The binder covers a surface of helices and adjoining loops, where hydrophobic side chains lie among charged ones. The target is a PH domain-containing protein from Planctomycetia, and the binder is an antibody Fv. All structures and binding effects here are computed predictions, not laboratory findings.

Target: MQQTLSSRDDFEYWLSNMDDVLESFLAGQPEEIRRRLDFSGPSLDVVESIILRIYPDTDSMLEASQSQSVNALSCYVGETFRKTLGGKWDIRLDDPKFAFAGLPILVGGLNQAAPRCPLTLTTATADRRTGNYLRTILENAARK

Starting design: VH: QITLKESGPTLVKPTQTLTLTCTVSGFSLDNSFLHWIRQPPGKALEWLGVIWLEEKQFYNAAFMSRLTITKDNSKNQVVLTMNNMDPVDTATYYCARSPLGMNQINYWGQGTLVTVSS VL: DIQMTQSPSSLSASVGDRVTITCKASQDIYRLVAWYQQKPGKAPKLLIYDAEFRSTGVPDRFSGSGYGTDFTFTISSLQPEDIATYFCQQALRIPFTFGQGTKLEIK

Backbone model:
């Protein structure tokens, strides 16, 4: 839970910085990789390969020293989902029983009425380790 | 390799307090939700409670008056204490792990059967 | 609390058959349902999460679908090793709650 937000103001600040986070993330990639990170479904395999190369498990991603890197990866994943399925970023702060309480989520959109949590999607790749986990989820959601 | 193992008594008398220990390896207790879940013989699983972070706990209201979950990071252990045991509490008790977000209980201990009888 | 009502309670089928099990949630849980396999004397094993996605190492013959309150779990071609009890779980809110299970036997 080291990446949970405690207020609407913190979430709005997090959201307002997303473009800068994404620009810095992309700029930090080798040019060959950066060109493939075009916020498309297939680009999720590229992001997943980055995760699998660096992180042996979800615990390694959740270390405090990794919070900025994991946030950047999660922003990329979330924006790819949002651009493909529609919807908006939001947060649930008033319901501690909600499974994603305090985490940025995607809600709404034509094919994405259910909440999705980009952070947990992103860290799950290190647990699942299939190489196409994220793209498969996105493509299945887009079929509906 | 993620593992969880429950240990403690297998026979408890009515009114006694049950204490079960879940010993974990392969992950950090600070980065996971640790659940206790039980299954009475031939019946559905019942979620008892969860502990995460700095000893934040949430208990099922049906059990919360007699249930305590604690953890000891130095020993990689999570402990279930359940007061005033009754024969209806006879069940297999599991500890289980879910990562961030609680929604995927993906690693389970083998379980330990606790029988409550005279 | 959110109730999960599962049907059927038991099912007998032949190797190669298509098997379908359903769960109904007492309120909208979106796609936040998981399906578990439990063999006698063993801990539950997560098969399907978020209604439709297979957990790592789970064979393609296992699938799930559904949204809202009505969910379906399917084994496309039953194998001898699939003898188990199968149950659903809502993953939206604590306390997490489980269906009563479907005991699957092979005839």
């Amino acid at each position: 839970m080291q990446q949970t937000l405690s207020s609407r103001d913190d979430f709005e600040y997090w959201l307002s910085n997303m473009d800068d986070v994404l620009e810095s993330f992309l700029a930090g990639q080798p040019e060959e990789i950066r060109r493939r990170l075009d916020f498309s479904g297939p680009s999720l395999d590229v992001v997943e390969s980055i995760i699998l190369r660096i992180y042996p498990d979800t615990d390694s991603m959740l270390e405090a020293s990794q919070s900025q890197s994991v946030n950047a990866l999660s922003c990329y994943v979330g924006e790819t989902f949002r651009k493909t399925l529609g919807g908006k970023w939001d947060i649930r702060l008033d319901d501690p029983k909600f499974a994603f309480a305090g985490l940025p989520i995607l809600v709404g959109g034509l094919n994405q009425a259910a909440p999705r949590c980009p952070l947990t999607l992103t860290t799950a790749t290190a647990d699942r380790r299939t190489g196409n986990y994220l793209r498969t989820i996105l493509e299945n959601a887009a079929r509906k | 390799q993620i593992t969880l193992k429950e240990s403690g008594p297998t026979l408890v008398k009515p009114t006694q307090t049950l204490t079960l220990t879940c010993t974990v390896s392969g992950f950090s207790l600070d980065n996971s939700f640790l659940h206790w879940i039980r299954q009475p013989p031939g019946k559905a699983l019942e979620w008892l409670g969860v502990i995460w972070l700095e000893e934040k706990q949430f208990y099922n209201a049906a059990f919360m008056s007699r249930l305590t979950i604690t953890k000891d990071n130095s020993k990689n252990q999570v402990v279930l204490t359940m007061n005033n045991m009754d024969p209806v509490d006879t069940a297999t008790y599991y500890c289980a792990r879910s990562p961030l977000g609680m929604n995927q209980i993906n690693y389970w201990g083998q379980g330990t059967l606790v029988t409550v009888s005279s | 609390d959110i109730q999960m009502t599962q049907s059927p309670s038991s099912l007998s089928a032949s190797v190669g058959d298509r098997v379908t099990i359903t769960c109904k949630a007492s309120q909208d849980i979106y796609r936040l349902v998981a399906w578990y396999q439990q063999k006698p004397g063993k801990a539950p094993k997560l098969l399907i999460y978020d209604a439709e996605f297979r957990s790592t190492g789970v064979p393609d013959r296992f699938s799930g679908s559904g949204y809202g309150t009505d969910f379906t779990f399917t084994i496309s071609s039953l194998q001898p090793e699939d003898i188990a009890t199968y149950f659903c779980q809502q993953a939206l809110r604590i306390p997490f709650t489980f269906g009563q299970g479907t005991k699957l036997e092979i005839k």

H: and L: mark the antibody's heavy and light chains, each numbered sequentially; unprefixed residues belong to the target. Every step modifies the incumbent, the best design so far.

Problem: What follows from H:F27N in CDR-H1 together with L:Y49F in the framework?

Solution: The pair ranks worse and is dropped. H:Phe27 only grazes Asp59, whereas L:Tyr49 lies against Arg128 and Tyr133 and hydrogen-bonds to both. Phenylalanine lacks the hydroxyl for those bonds, a plausible cost, though neither change is isolated.

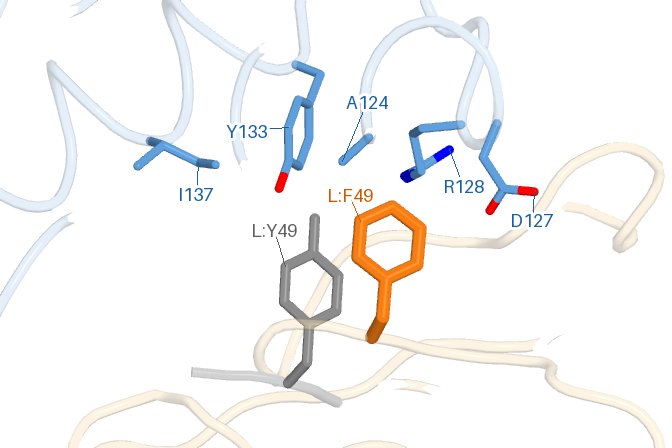
L:Y49F near Arg128 and Tyr133, with the old side chain gray, the new orange and target residues blue. Throughout, dashed lines are the polar contacts of just the one model drawn; a bond that most other predictions lack is treated as absent in the text.

Problem: How does L:Y30V in CDR-L1 fare?

Solution: It underperforms in silico. The L:Tyr30 ring rests on Ala114 and Pro115, and valine is probably too short to cover that loop. The variant cannot be placed reliably, so its own contacts are unknown.

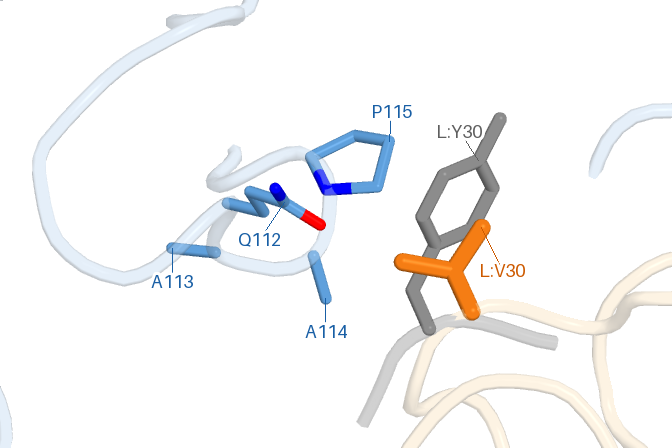
L:Y30V beside Ala114 and Pro115.

Problem: What does H:N31Y in CDR-H1 do?

Solution: Predicted affinity is lower. H:Asn31 sits against Leu62. A ring might seem to suit a leucine neighbor, and the contacts do not explain the loss.

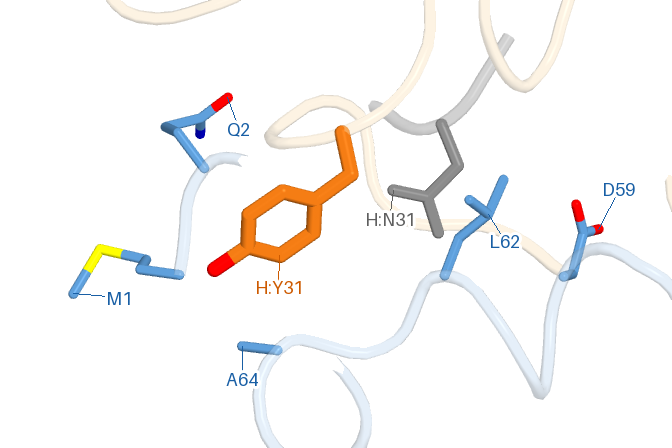
H:N31Y near Asp59 and Leu62.

Problem: How do H:W52Y and H:F58Y, both in CDR-H2, compare with the incumbent?

Solution: The calculation disfavors them. H:Trp52 has no lasting contact with the target, and H:Phe58 merely brushes Lys97. Both positions stay aromatic, so the cause is unclear; loop shape may be involved.

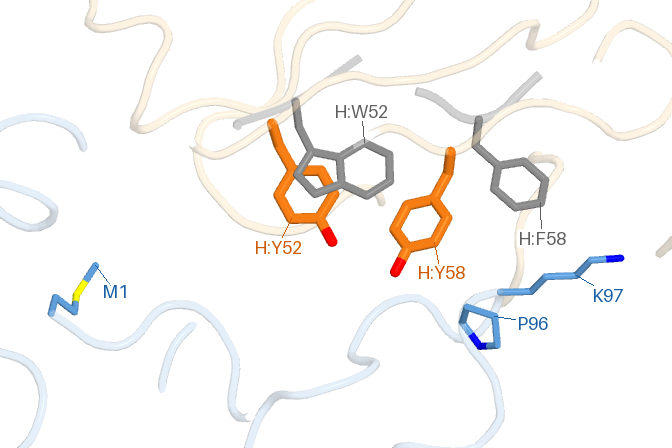
H:W52Y and H:F58Y with Met1, Pro96 and Lys97.

Problem: What happens when H:N31H is combined with H:N106E in CDR-H3?

Solution: The design ranks about the same, and the incumbent stays. H:His31 keeps Leu62 and also reaches Asp59 and Glu63. H:Glu106 gives up a hydrogen bond to Asp127 for a salt bridge with Arg128, but puts negative charge beside that aspartate. Nearby CDR-H3 contacts also shift, and gains and costs may cancel.

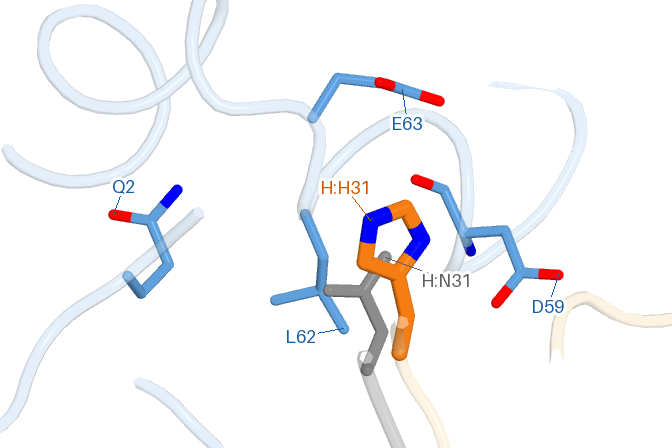
H:N31H with Asp59, Leu62 and Glu63.

Problem: Where does L:L92H in CDR-L3 rank?

Solution: It ranks worse. L:Leu92 nestles against Phe98 while its backbone hydrogen-bonds to that of Ala99. The more polar histidine is probably a poorer partner for this hydrophobic spot.

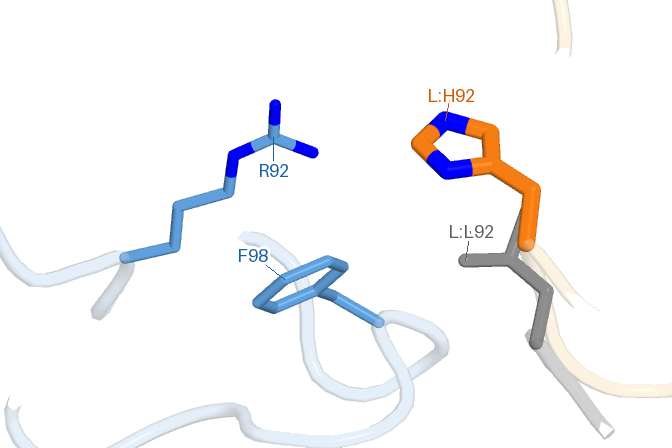
L:L92H near Arg92 and Phe98.

Problem: What is the effect of H:F58D in CDR-H2?

Solution: The variant is predicted to bind worse. Aspartate might be expected to pair with Lys97, which H:Phe58 skims, but no dependable model of the complex supports this. The ring may instead help support its own loop.

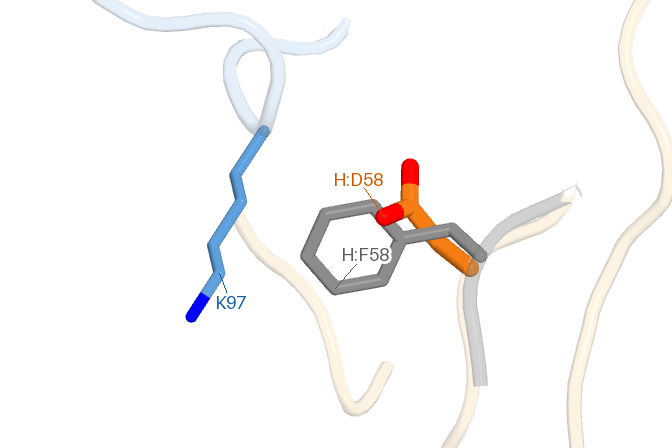
H:F58D beside Lys97.

Problem: How does the calculation treat H:L100T in CDR-H3?

Solution: It is strongly favored and becomes the incumbent. H:Thr100 keeps leucine's contacts with Leu119 and Thr120 and adds packing and a hydrogen bond with Thr123. A smaller side chain bearing a hydroxyl seems to suit this partly polar helix. Elsewhere, the backbones of H:Asn31 and H:Pro99 gain hydrogen bonds to Gln3 while H:Ser28 loses its bond to Asp59, so the benefit may reflect a wider resettling.

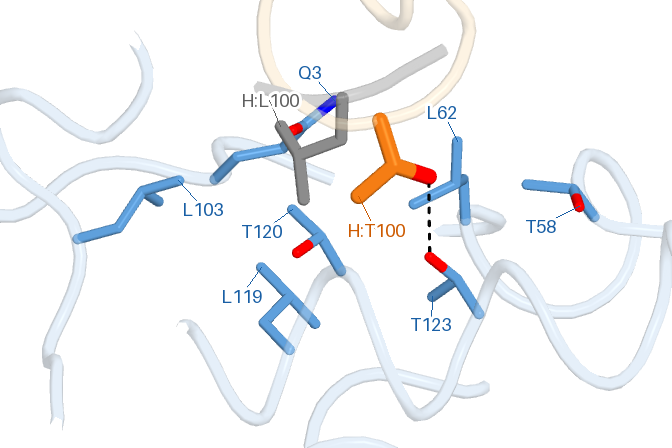
H:L100T among Leu119, Thr120 and Thr123.

Problem: What comes of L:L92I with L:I94Y in CDR-L3?

Solution: Predicted affinity is far lower. L:Leu92 and L:Ile94 pair their backbones with those of Ala99 and Lys97, while their side chains touch Phe98 and Lys97. Altered branching or a bulky ring could upset this alignment; the step cannot separate them.

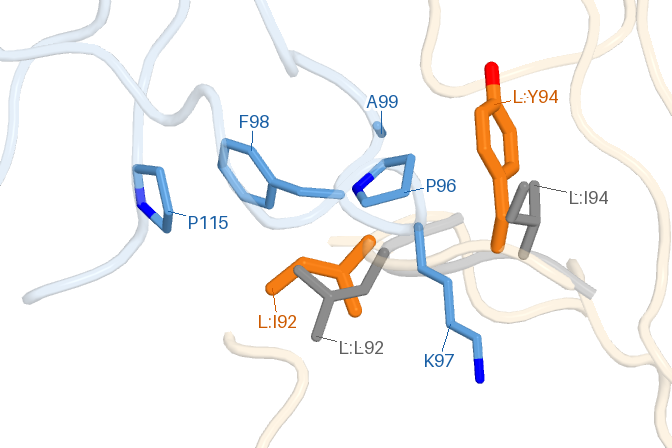
L:L92I and L:I94Y along Lys97, Phe98 and Ala99.

Problem: How does H:F58P in CDR-H2 perform?

Solution: It underperforms badly in silico. In this incumbent, H:Phe58 leans on Pro96. Proline removes the aromatic ring and constrains the backbone, either of which could be costly.

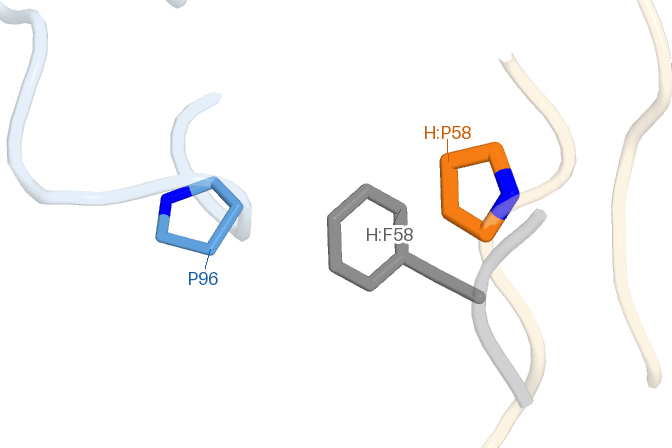
H:F58P next to Pro96.

Problem: What about L:I94P in CDR-L3?

Solution: This change ranks far worse. L:Ile94 meets Lys97 through both packing and a main-chain hydrogen bond. Proline has no amide hydrogen and little flexibility, so it probably disrupts the pairing.

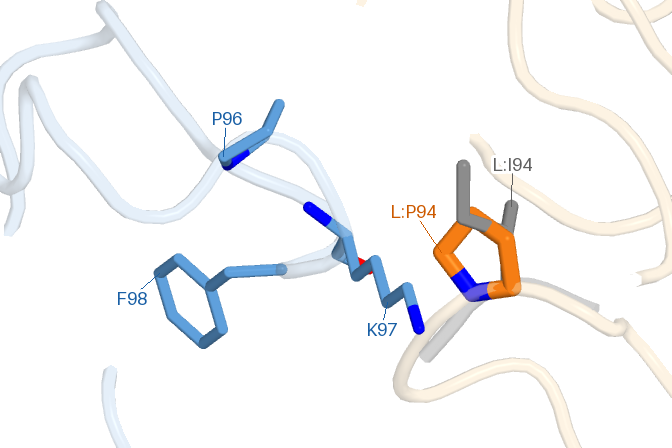
L:I94P with Pro96, Lys97 and Phe98.

Problem: What results from H:Q104G in CDR-H3?

Solution: The design is predicted to bind far worse. H:Gln104 makes only glancing contact with Ala124 here, too little to explain the drop. Glycine may loosen the loop.

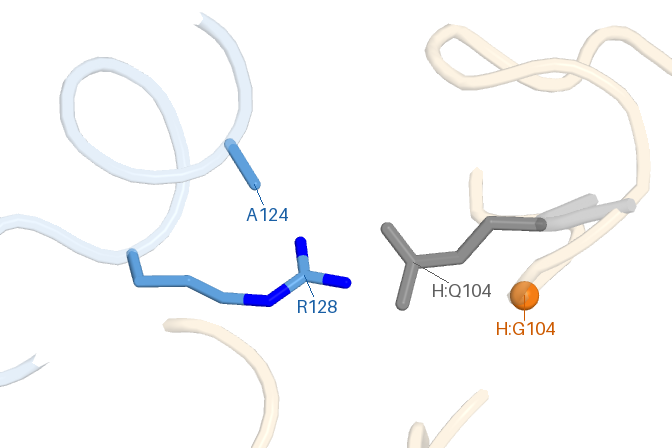
H:Q104G near Ala124 and Arg128.

Problem: How does H:T100F fare alongside H:Q104G?

Solution: The pair is strongly disfavored by the calculation. Phenylalanine cannot reproduce threonine's hydrogen bond to Thr123 and may crowd the helix. However, H:Q104G alone causes a large drop, so the ring's share is unknown.

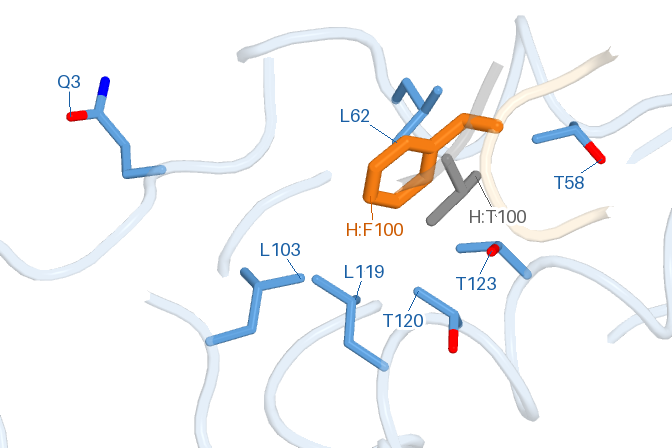
H:T100F facing Leu119, Thr120 and Thr123.

Problem: What happens with H:N31Y in CDR-H1 plus L:R31Y in CDR-L1?

Solution: The pair outperforms the incumbent in silico, and both changes are carried forward. L:Arg31 holds a positive charge close to Arg116; tyrosine removes it, lies against Ala114 and Arg116, and hydrogen-bonds to the Pro115 backbone. H:Tyr31 trades hydrogen bonds with Met1 and Gln3 for packing across Met1, Asp59, Leu62 and Glu63. Relief of repulsion is an appealing explanation, since H:N31Y alone ranks worse, but that step uses an earlier incumbent, so neither change can take sole credit.

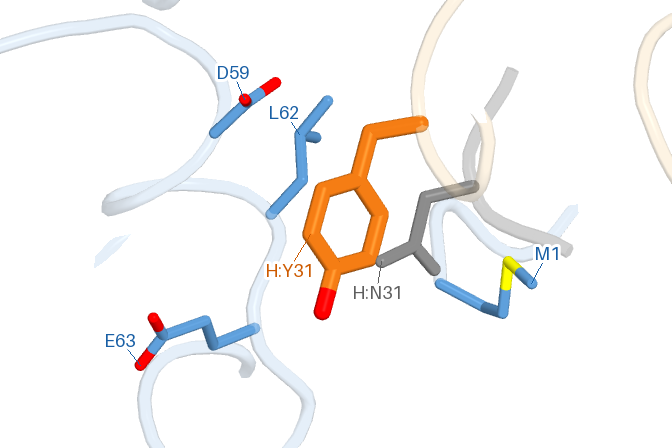
H:N31Y with Met1, Asp59, Leu62 and Glu63.

Problem: Where does H:T100P in CDR-H3 leave the design?

Solution: It ranks far worse. H:Thr100 now rests against Ala124 and Asp127. Proline is also compact, but lacks the hydroxyl and may bend the loop away from the helix.

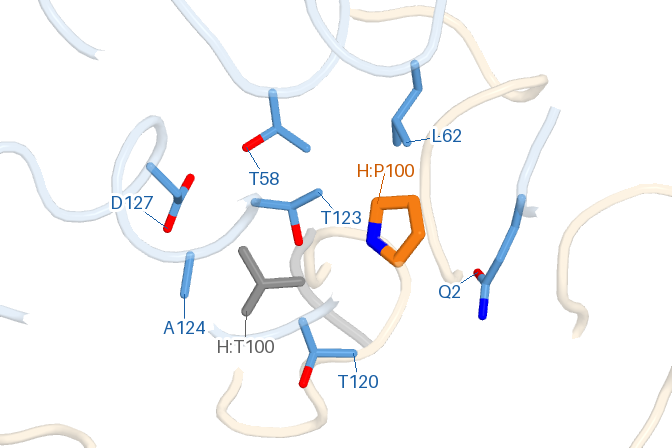
H:T100P near Thr123, Ala124 and Asp127.

Problem: What do H:M102S in CDR-H3 and L:F53L in CDR-L2 do together?

Solution: Predicted affinity is much lower, so neither is kept. H:Met102 contacts Ala99, and L:Phe53 covers Thr136 and Ile137. Both replacements offer less hydrophobic surface, and either could be responsible.

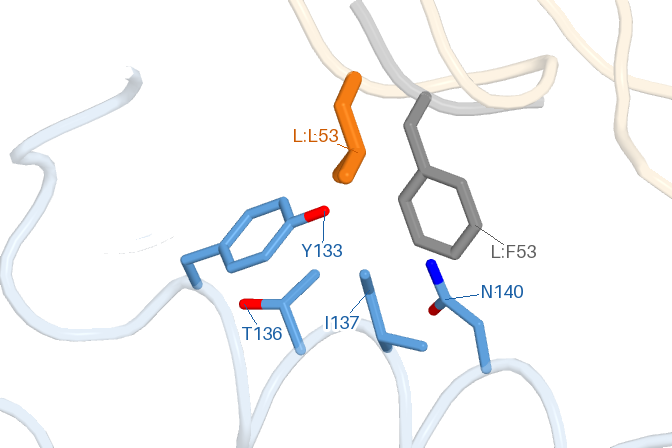
L:F53L beside Thr136 and Ile137.

The best design overall carries H:L100T, H:N31Y and L:R31Y. It ranks far better than the start, and its interface is predicted with moderate confidence.

Final design: VH: QITLKESGPTLVKPTQTLTLTCTVSGFSLDYSFLHWIRQPPGKALEWLGVIWLEEKQFYNAAFMSRLTITKDNSKNQVVLTMNNMDPVDTATYYCARSPTGMNQINYWGQGTLVTVSS VL: DIQMTQSPSSLSASVGDRVTITCKASQDIYYLVAWYQQKPGKAPKLLIYDAEFRSTGVPDRFSGSGYGTDFTFTISSLQPEDIATYFCQQALRIPFTFGQGTKLEIK

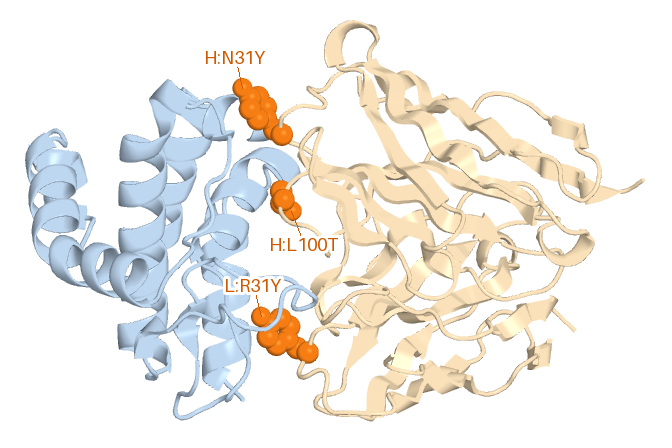
The whole final complex, with the target pale blue, the binder pale orange and side chains that differ from the start as orange spheres.

Against this target, the predictions favor a small polar side chain, H:Thr100, facing the helix around Thr123 and Ala124, although its hydrogen bond to Thr123 does not persist in the final model. Nearby, H:Gln104, H:Asn106 and H:Tyr107 supply neutral hydrogen-bonding partners for Arg128 and Asp127, while H:Arg97 forms a salt bridge with Asp59.

They also favor aromatic cover: L:Tyr30 and L:Tyr31 over Ala114 to Arg116, L:Tyr49 on Arg128 and Tyr133, L:Phe53 on Ile137, and H:Tyr31 on Leu62, the last only in company with the other retained changes. The Lys97 to Ala99 loop is best matched by aliphatic L:Leu92 and L:Ile94 with their backbone pairing intact, with H:Met102 alongside.

The calculations argue against proline at H:100 or L:94, glycine at H:104, replacing H:Phe58, shrinking L:Tyr30 and, more tentatively, positive charge beside Arg116.